# A nanobody against a Pseudomonas immunity protein, swap by swap

Let's begin with the surface this nanobody covered: a stretch of strands, the loops around them and the edge of a helix, mixing greasy side chains with polar and charged ones. It belonged to our target, an immunity protein from a contact-dependent growth inhibition system of Pseudomonas aeruginosa.

The target sequence: MGRQSLGYKHSRGLLSGQGSNDERLSPTGFGMKKFEASVHALKDPKFFCMTTMSHGSLNFGEPNAQPIYLAPNAADDVLGKSLREALSKSRLVSAEEFQEIVKSGVIQRNAKERESWRMKNYGYGSKRELYCDMECCVVNFSDGQIEIVPTDRNSLDGMRPISNDDLAKISISASVKDSELGAALREGFSRCTNSYKE

The starting nanobody: QVKLEESGGGLVQAGGSLRLSCAASGSVSSIEYVGWFRQAPGKEREFVADIYLDYNFPYYADSVKGRFTIYRDNYKNTVYLQMNSLKPEDTAVYYCNAIDRSTRAEYWGQGTQVTVSS

Backbone model:
Amino acid sequence: MGRQSLGYKHSRGLLSGQGSNDERLSPTGFGMKKFEASVHALKDPKFFCMTTMSHGSLNFGEPNAQPIYLAPNAADDVLGKSLREALSKSRLVSAEEFQEIVKSGVIQRNAKERESWRMKNYGYGSKRELYCDMECCVVNFSDGQIEIVPTDRNSLDGMRPISNDDLAKISISASVKDSELGAALREGFSRCTNSYKE
Amino acid sequence: QVKLEESGGGLVQAGGSLRLSCAASGSVSSIEYVGWFRQAPGKEREFVADIYLDYNFPYYADSVKGRFTIYRDNYKNTVYLQMNSLKPEDTAVYYCNAIDRSTRAEYWGQGTQVTVSS
Repeated sequence: MGRQSLGYKHSRGLLSGQGSNDERLSPTGFGMKKFEASVHALKDPKFFCMTTMSHGSLNFGEPNAQPIYLAPNAADDVLGKSLREALSKSRLVSAEEFQEIVKSGVIQRNAKERESWRMKNYGYGSKRELYCDMECCVVNFSDGQIEIVPTDRNSLDGMRPISNDDLAKISISASVKDSELGAALREGFSRCTNSYKE
Repeated sequence: QVKLEESGGGLVQAGGSLRLSCAASGSVSSIEYVGWFRQAPGKEREFVADIYLDYNFPYYADSVKGRFTIYRDNYKNTVYLQMNSLKPEDTAVYYCNAIDRSTRAEYWGQGTQVTVSS
């Protein structure tokens, strides 16, 4: 039992209302917030990683944006700068593009390739070693605000956003200094929980 | 009240693909979670995949990782399960599940049969 982060892709045409035609043409019922940019940020004993997430009918790792890896002792201003860089690469894809992407299976395949690379590059001998101390924050940008949502690890490699507690998440202006943004992200990691019992 | 209706099941050869749909109606604006479960004959119901709608954050059982993708339609109250590289062991009745954000009320569909022949 477990789950994985999505794959990667670099984009053009960032942070626009390109998907708005679908939303404006029909009443939407599901209460889904819309974000302009997203990053999955990881903290691991051997690295930090910022994965740019692009938006379709599902958020998925942007294949054309390489993940940013940082040393585990990275300073707050380095974390913040890297998070801002990763956010800038998000893109919105059309429903038609997303359908093609999902039918190809590339989202899941890229996630598996990234997992294998991390194990090899950082010398982990098993998935357990890779994931057991890993933390994830879901970072979202909209309307000049960055929202950092901590997660609960509830399986070996699966993490779920702590979305039912507004006090758990951190909201901060996108215009803060890189060091303030990095400090906010570090606080987000400190709020992550682990309910997985192996 | 929320009503869920599954569709898209059928007979398919091993290696083939199907897309299941879970269409939601009623008071759907507060639904935060949609999941897919399946039950094979003589076995207990098992988790397949779910998604938290606010964050478009999917989660998968190990048995389907790399083959299945859960996602939503942006202007229909519908969640899909794209199933690629199907195997005979994927044969089951597939059920859709949804959870209300505030009341935690749980809703289930009637199920749709998927049969994968070798």

All structures and changes in binding here came from computation, not measurement. Numbering is sequential along each chain.

At the start, the binder's CDR1 loop gathered around target Phe30, while CDR2 spread from target Leu58 to Arg160 and Pro161. The framework contributed too, and CDR3 hardly at all. Each round modified the best design so far, which I'll call the incumbent.

## 1. R101Y

Predicted engagement of the target waned with R101Y. In CDR3, Arg101 had only grazed target Gly31, yet with tyrosine there, the binder could not be placed reliably. So slight a contact did not explain the loss.

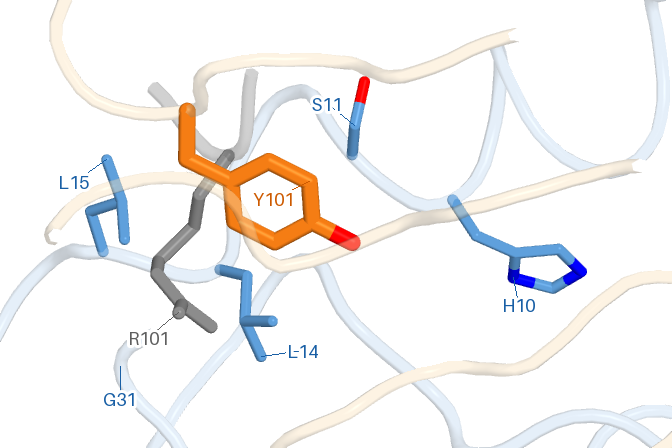
R101Y, with the old side chain in gray, the new in orange, and target His10, Leu14, Leu15 and Gly31 in blue. Each close-up shows one of several predicted models, with close polar atoms joined by dashes; the text follows the consensus of the predictions, so the two can differ.

## 2. I31L+D50W+Y59F

The consequence of I31L+D50W+Y59F was weaker predicted binding. In CDR1, Ile31 had rested against target Phe30. In CDR2, Asp50 had formed a salt bridge with target Arg160, and Tyr59 a hydrogen bond with target Ser155. The swaps removed the charge and the hydroxyl suited to those bonds, but the variant's placement was uncertain, and no single swap could be blamed.

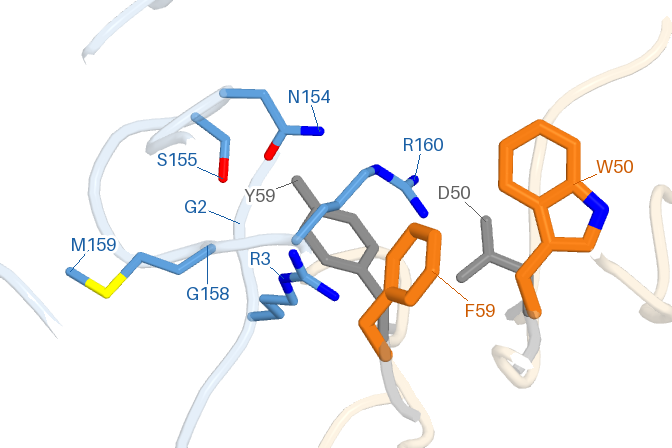
Y59F and D50W, laid onto the earlier design's pose, near target Ser155, Gly158 and Arg160.

## 3. P58L

The computed verdict on P58L was detrimental. Pro58 in CDR2 had leaned on target Leu58, and its replacement gave no trustworthy arrangement. Proline restricts the backbone, so it may have held its neighbours in position.

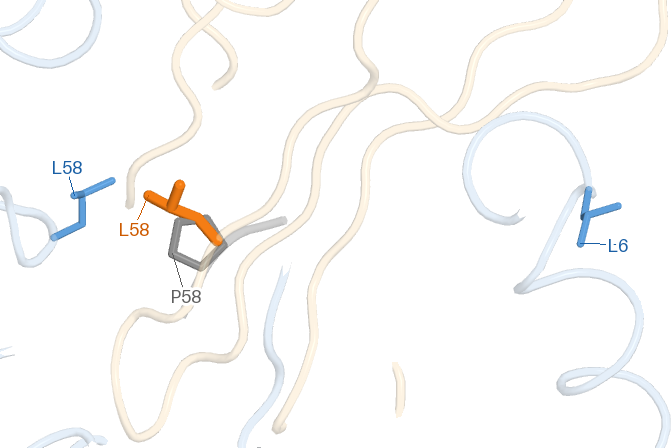
The binder's P58L swap beside target Leu6 and Leu58.

## 4. Y59D

When Y59D was introduced, the modelled complex was weaker. Besides bonding to target Ser155, binder Tyr59 had lain along target Gly158 and Arg160. You might expect an acid to suit that arginine, but no dependable binding mode emerged. Aspartate probably lacked the ring's reach and surface.

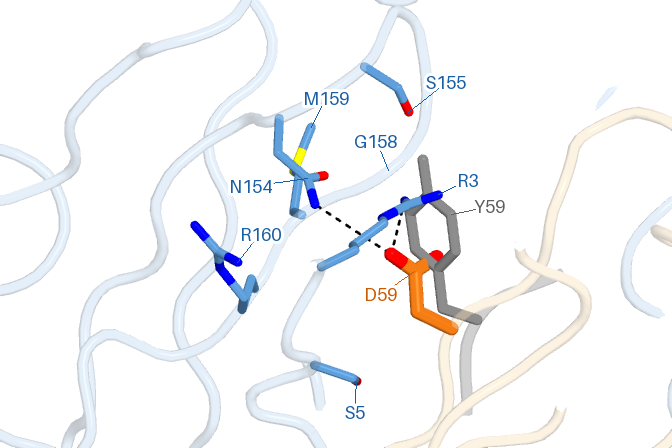
Y59D with target Asn154, Ser155, Gly158 and Arg160.

## 5. Y55S

The Y55S variant was predicted to perform worse than the incumbent. Tyr55 in CDR2 had nestled among target Phe35, Val149, Pro161 and Ser163. Serine left the binder's position unresolved, plausibly because it could not fill this largely hydrophobic patch.

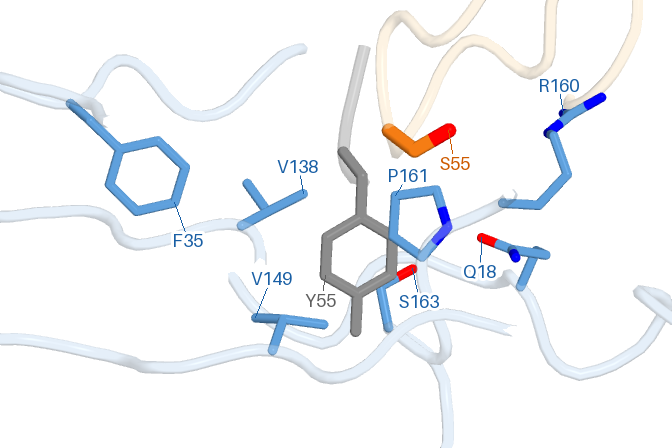
Y55S among target Phe35, Val149, Pro161 and Ser163.

## 6. Y55R

With Y55R, computed engagement of the target fell, and again no convincing placement appeared. Arginine offered length, but a flexible, charged chain was probably a poor substitute for a ring against target Phe35 and Pro161. The starting design remained the incumbent.

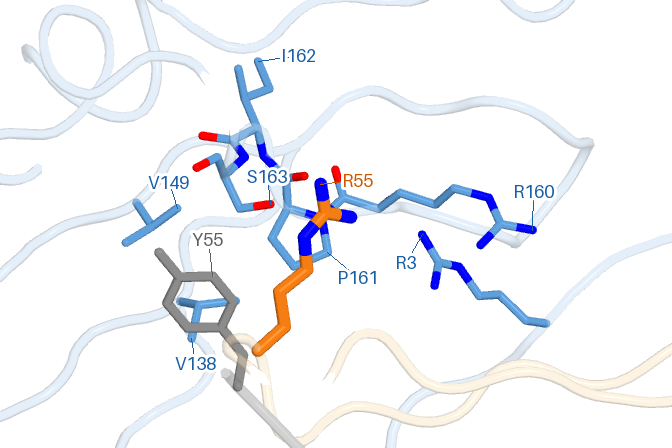
Y55R, laid onto the earlier design's pose, near target Val149, Arg160 and Pro161.

## 7. Y52D

Y52D brought greatly strengthened predicted binding. Tyr52 in CDR2 had rested on target Arg160, whereas aspartate hydrogen-bonded to target Ser163. The binder shifted, bringing its Val34 against target Phe30, its Phe47 against target Tyr8, and its Asn56 into a hydrogen bond with target Asn59. The smaller, polar side chain may have let the whole interface settle. This became the incumbent.

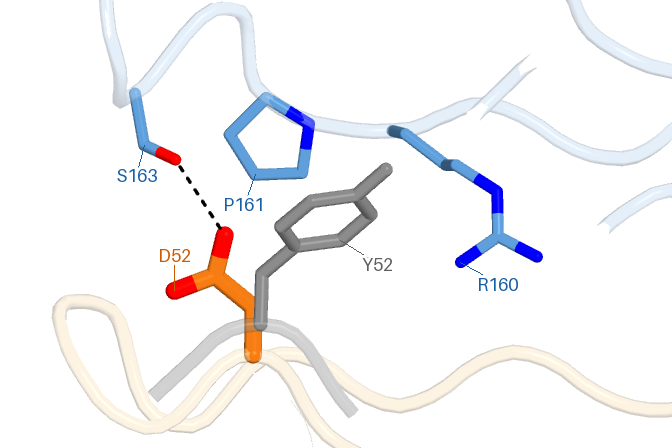
Y52D with target Arg160, Pro161 and Ser163.

## 8. D54S

For D54S, the computed verdict was inconsequential. Asp54 in CDR2 had only brushed target Gly31, Lys33 and Phe35. Serine settled against that lysine, as did binder Tyr55, while binder Ile31 and Phe47 lost their contacts with target Phe30 and Tyr8. Gains and losses apparently cancelled, and the swap was not kept.

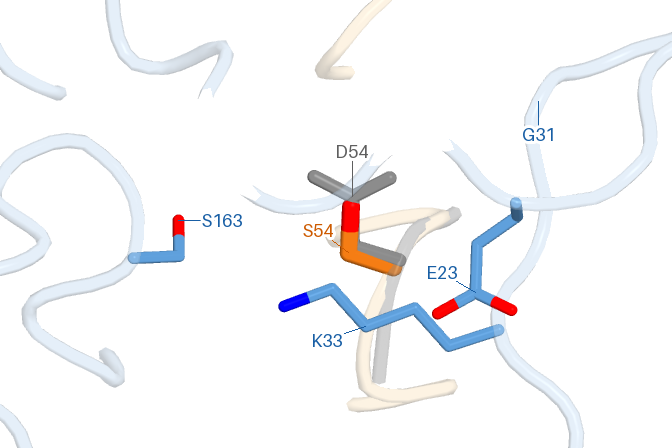
D54S near target Gly31, Lys33 and Ser163.

## 9. V28T+S102K+E106K

When V28T+S102K+E106K was introduced, the predicted complex was tighter. Val28 in CDR1 had touched target Gly29 and Phe30. Threonine, similar in shape but bearing a hydroxyl, kept the Phe30 contact and hydrogen-bonded to the backbone of target Thr28 and Gly29. Neither new CDR3 lysine held a steady contact, and some contacts elsewhere lapsed. Threonine offered the most visible explanation, but was never tested alone. All three swaps were carried forward.

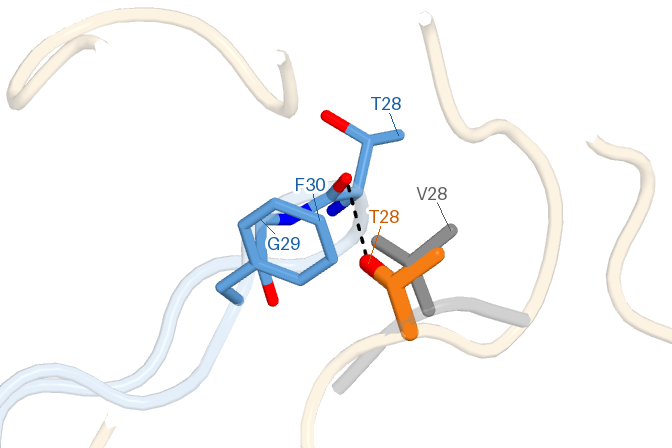
The binder's V28T swap against target Thr28, Gly29 and Phe30.

## 10. D52V

The D52V variant performed worse than the incumbent in the prediction. Valine touched target Pro161 but could not replace the hydrogen bond to target Ser163. The binder moved, and its Tyr55 lost the hydrogen bonds it had by then formed to target Lys33 and Glu147. With aspartate ahead of both tyrosine and valine, this position seemed to want polarity as well as small size.

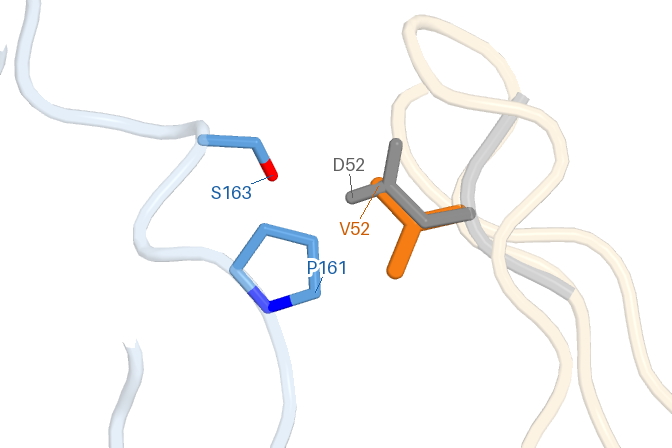
D52V beside target Pro161 and Ser163.

## 11. S29L+D54E+Y59E

Predicted engagement by the S29L+D54E+Y59E variant waned sharply. In CDR1, Leu29 lost serine's backbone hydrogen bonds to target Gly29 and Gly31, and in CDR2, Glu54 drifted from target Lys33. Binder Glu59 gained a salt bridge with target Arg160 but gave up the bonds to target Asn154 and Ser155. The pose shifted too, so the damage could not be assigned to one swap.

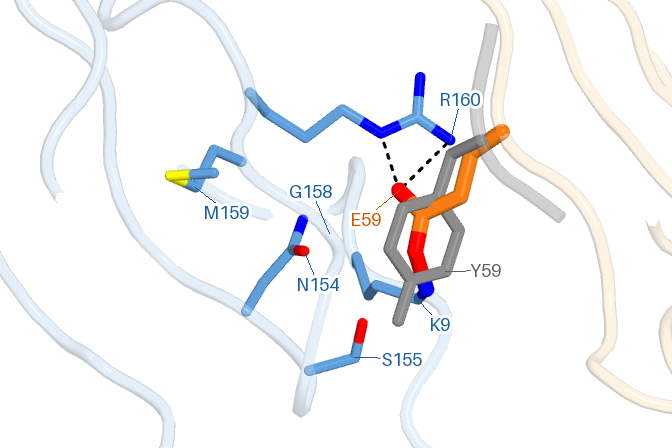
Y59E with target Lys9, Asn154, Ser155 and Arg160.

## 12. D50E+Y55H+F57Y

The consequence of D50E+Y55H+F57Y, all in CDR2, was preserved binding in the model. Glu50 kept the salt bridge to target Arg160. His55 retained target Pro161 and the backbone bond to target Asn59 but shed tyrosine's other contacts, while Tyr57 stayed on target His40 and reached target Met53. As the binder shifted, its Asp52 lost the bond to target Ser163, though new contacts from binder Asn56 may have compensated. The incumbent stayed.

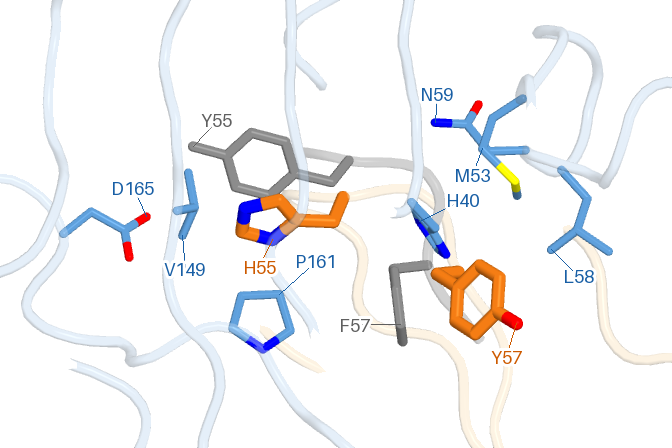
Y55H and F57Y with target His40, Met53, Asn59 and Pro161.

## 13. D54A

D54A was judged inconsequential for predicted binding. Binder Asp54 now lay against target Lys33, which alanine merely skimmed. Together with the serine result, this suggested that the acid contributed little. The swap was set aside.

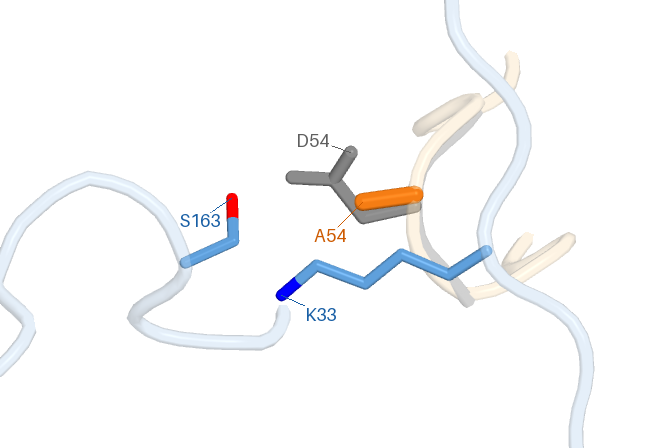
D54A near target Lys33 and Ser163.

## 14. Y33F+N56S+P58S

With Y33F+N56S+P58S in place, the modelled complex was far weaker. In CDR1, residue 33 traded target Arg160 for target Phe30, which binder Thr28 and Val34 lost as the pose changed. In CDR2, Ser56 still touched target Leu58 and Asn59, but Ser58 scarcely reached that leucine. Losing proline echoed round 3, although these swaps could not be separated.

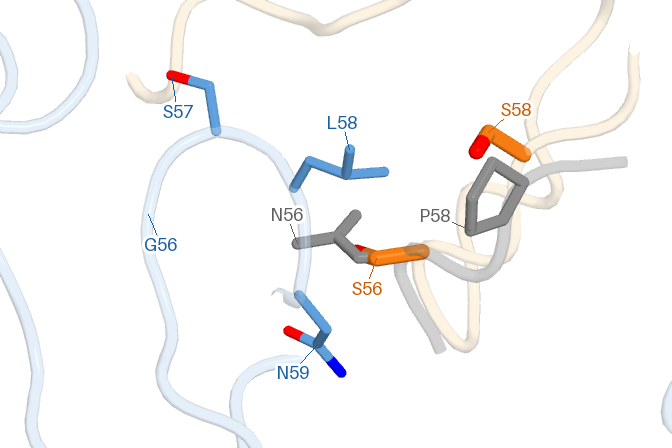
N56S and P58S along target Gly56, Ser57, Leu58 and Asn59.

## 15. Y59V

Against the target, Y59V was predicted to trail the incumbent. Valine kept contact with target Arg160 but lost target Gly158 and the hydrogen bonds to target Asn154 and Ser155. As with aspartate, a short side chain apparently could not span this site.

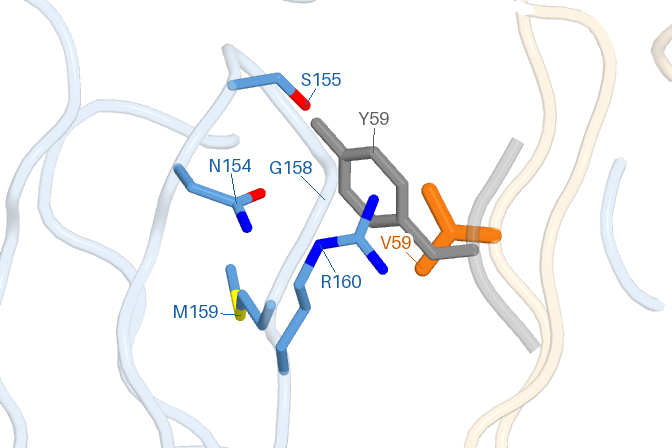
Y59V with target Asn154, Ser155, Gly158 and Arg160.

## 16. E32Y

Computed engagement of the target intensified with E32Y. Glu32 in CDR1 had hydrogen-bonded to target Ser163. Tyrosine instead lay against target Asn164, and binder Arg101 gained a hydrogen bond to the backbone of target Ser163. The ring's broad surface and that new bond may both have helped. This became the incumbent.

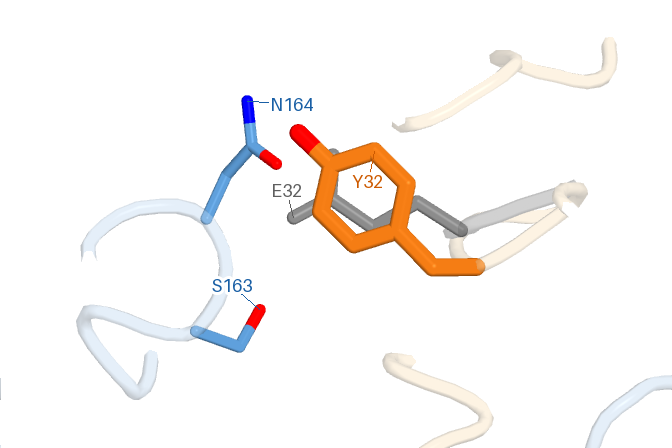
E32Y beside target Ser163 and Asn164.

## 17. S29T

S29T left predicted binding about the same. By now Ser29 in CDR1 only grazed target Gly31, and threonine made similarly faint contact with target Gly29 and Gly31. The extra methyl group seemed to find little to do, and the swap was not kept.

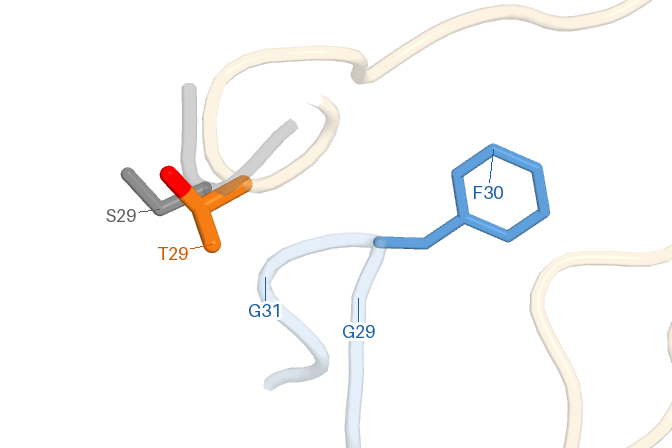
S29T near target Gly29, Phe30 and Gly31.

## 18. N56Y

The computed verdict on N56Y was strongly detrimental. In CDR2, tyrosine still touched target Leu58 and Asn59 and even bonded to the backbone of target Lys33, but asparagine's backbone pairing with target Asn59 disappeared. Binder Tyr33 also lost target Arg160, and binder Tyr55 its bond to target Glu147. The bulky ring may have disturbed the surrounding fit.

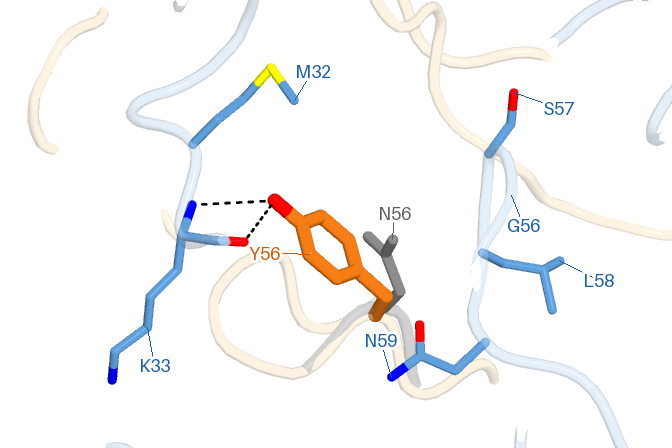
N56Y with target Lys33, Leu58 and Asn59.

## What this target wants

The best design carried V28T+E32Y+Y52D+S102K+E106K. It was predicted to bind far better than the start, with a confidently modelled interface.

Its sequence: QVKLEESGGGLVQAGGSLRLSCAASGSTSSIYYVGWFRQAPGKEREFVADIDLDYNFPYYADSVKGRFTIYRDNYKNTVYLQMNSLKPEDTAVYYCNAIDRKTRAKYWGQGTQVTVSS

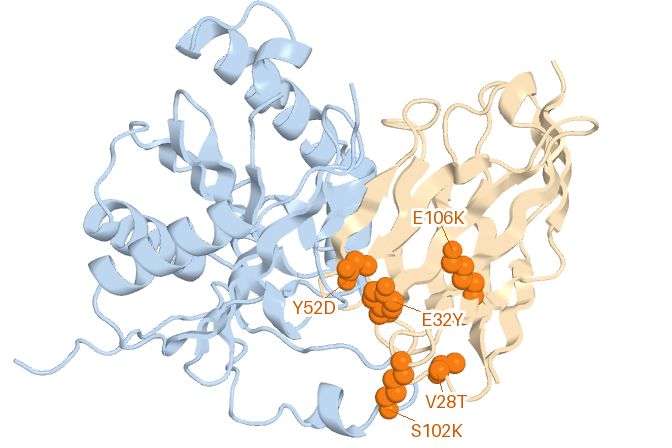
The whole final complex, with the target in pale blue, the binder in pale orange and side chains that differ from the start as orange spheres.

So what should you take away? The predictions favored an interface centred on CDR2: a small, polar aspartate at binder position 52 facing target Ser163, a ring at 55 against target Pro161, and tyrosine at 59 reaching from target Arg160 to Ser155. They also favored keeping binder Asn56 and Pro58 along target Leu58 and Asn59. An acid at binder position 50 paired with target Arg160, though its worth was never isolated.

In CDR1, they favored tyrosine at 32. The best design also surrounded target Phe30 with binder Thr28, Ile31 and Val34, supported by framework Ala24 and Asn77. In CDR3, arginine at 101 was preferred to tyrosine.

Binder position 54 tolerated small replacements, and 29 accepted threonine. What the predictions discouraged was shortening Tyr59, stripping the ring from 55, putting a bulky ring at 56, replacing Pro58, or making 52 hydrophobic.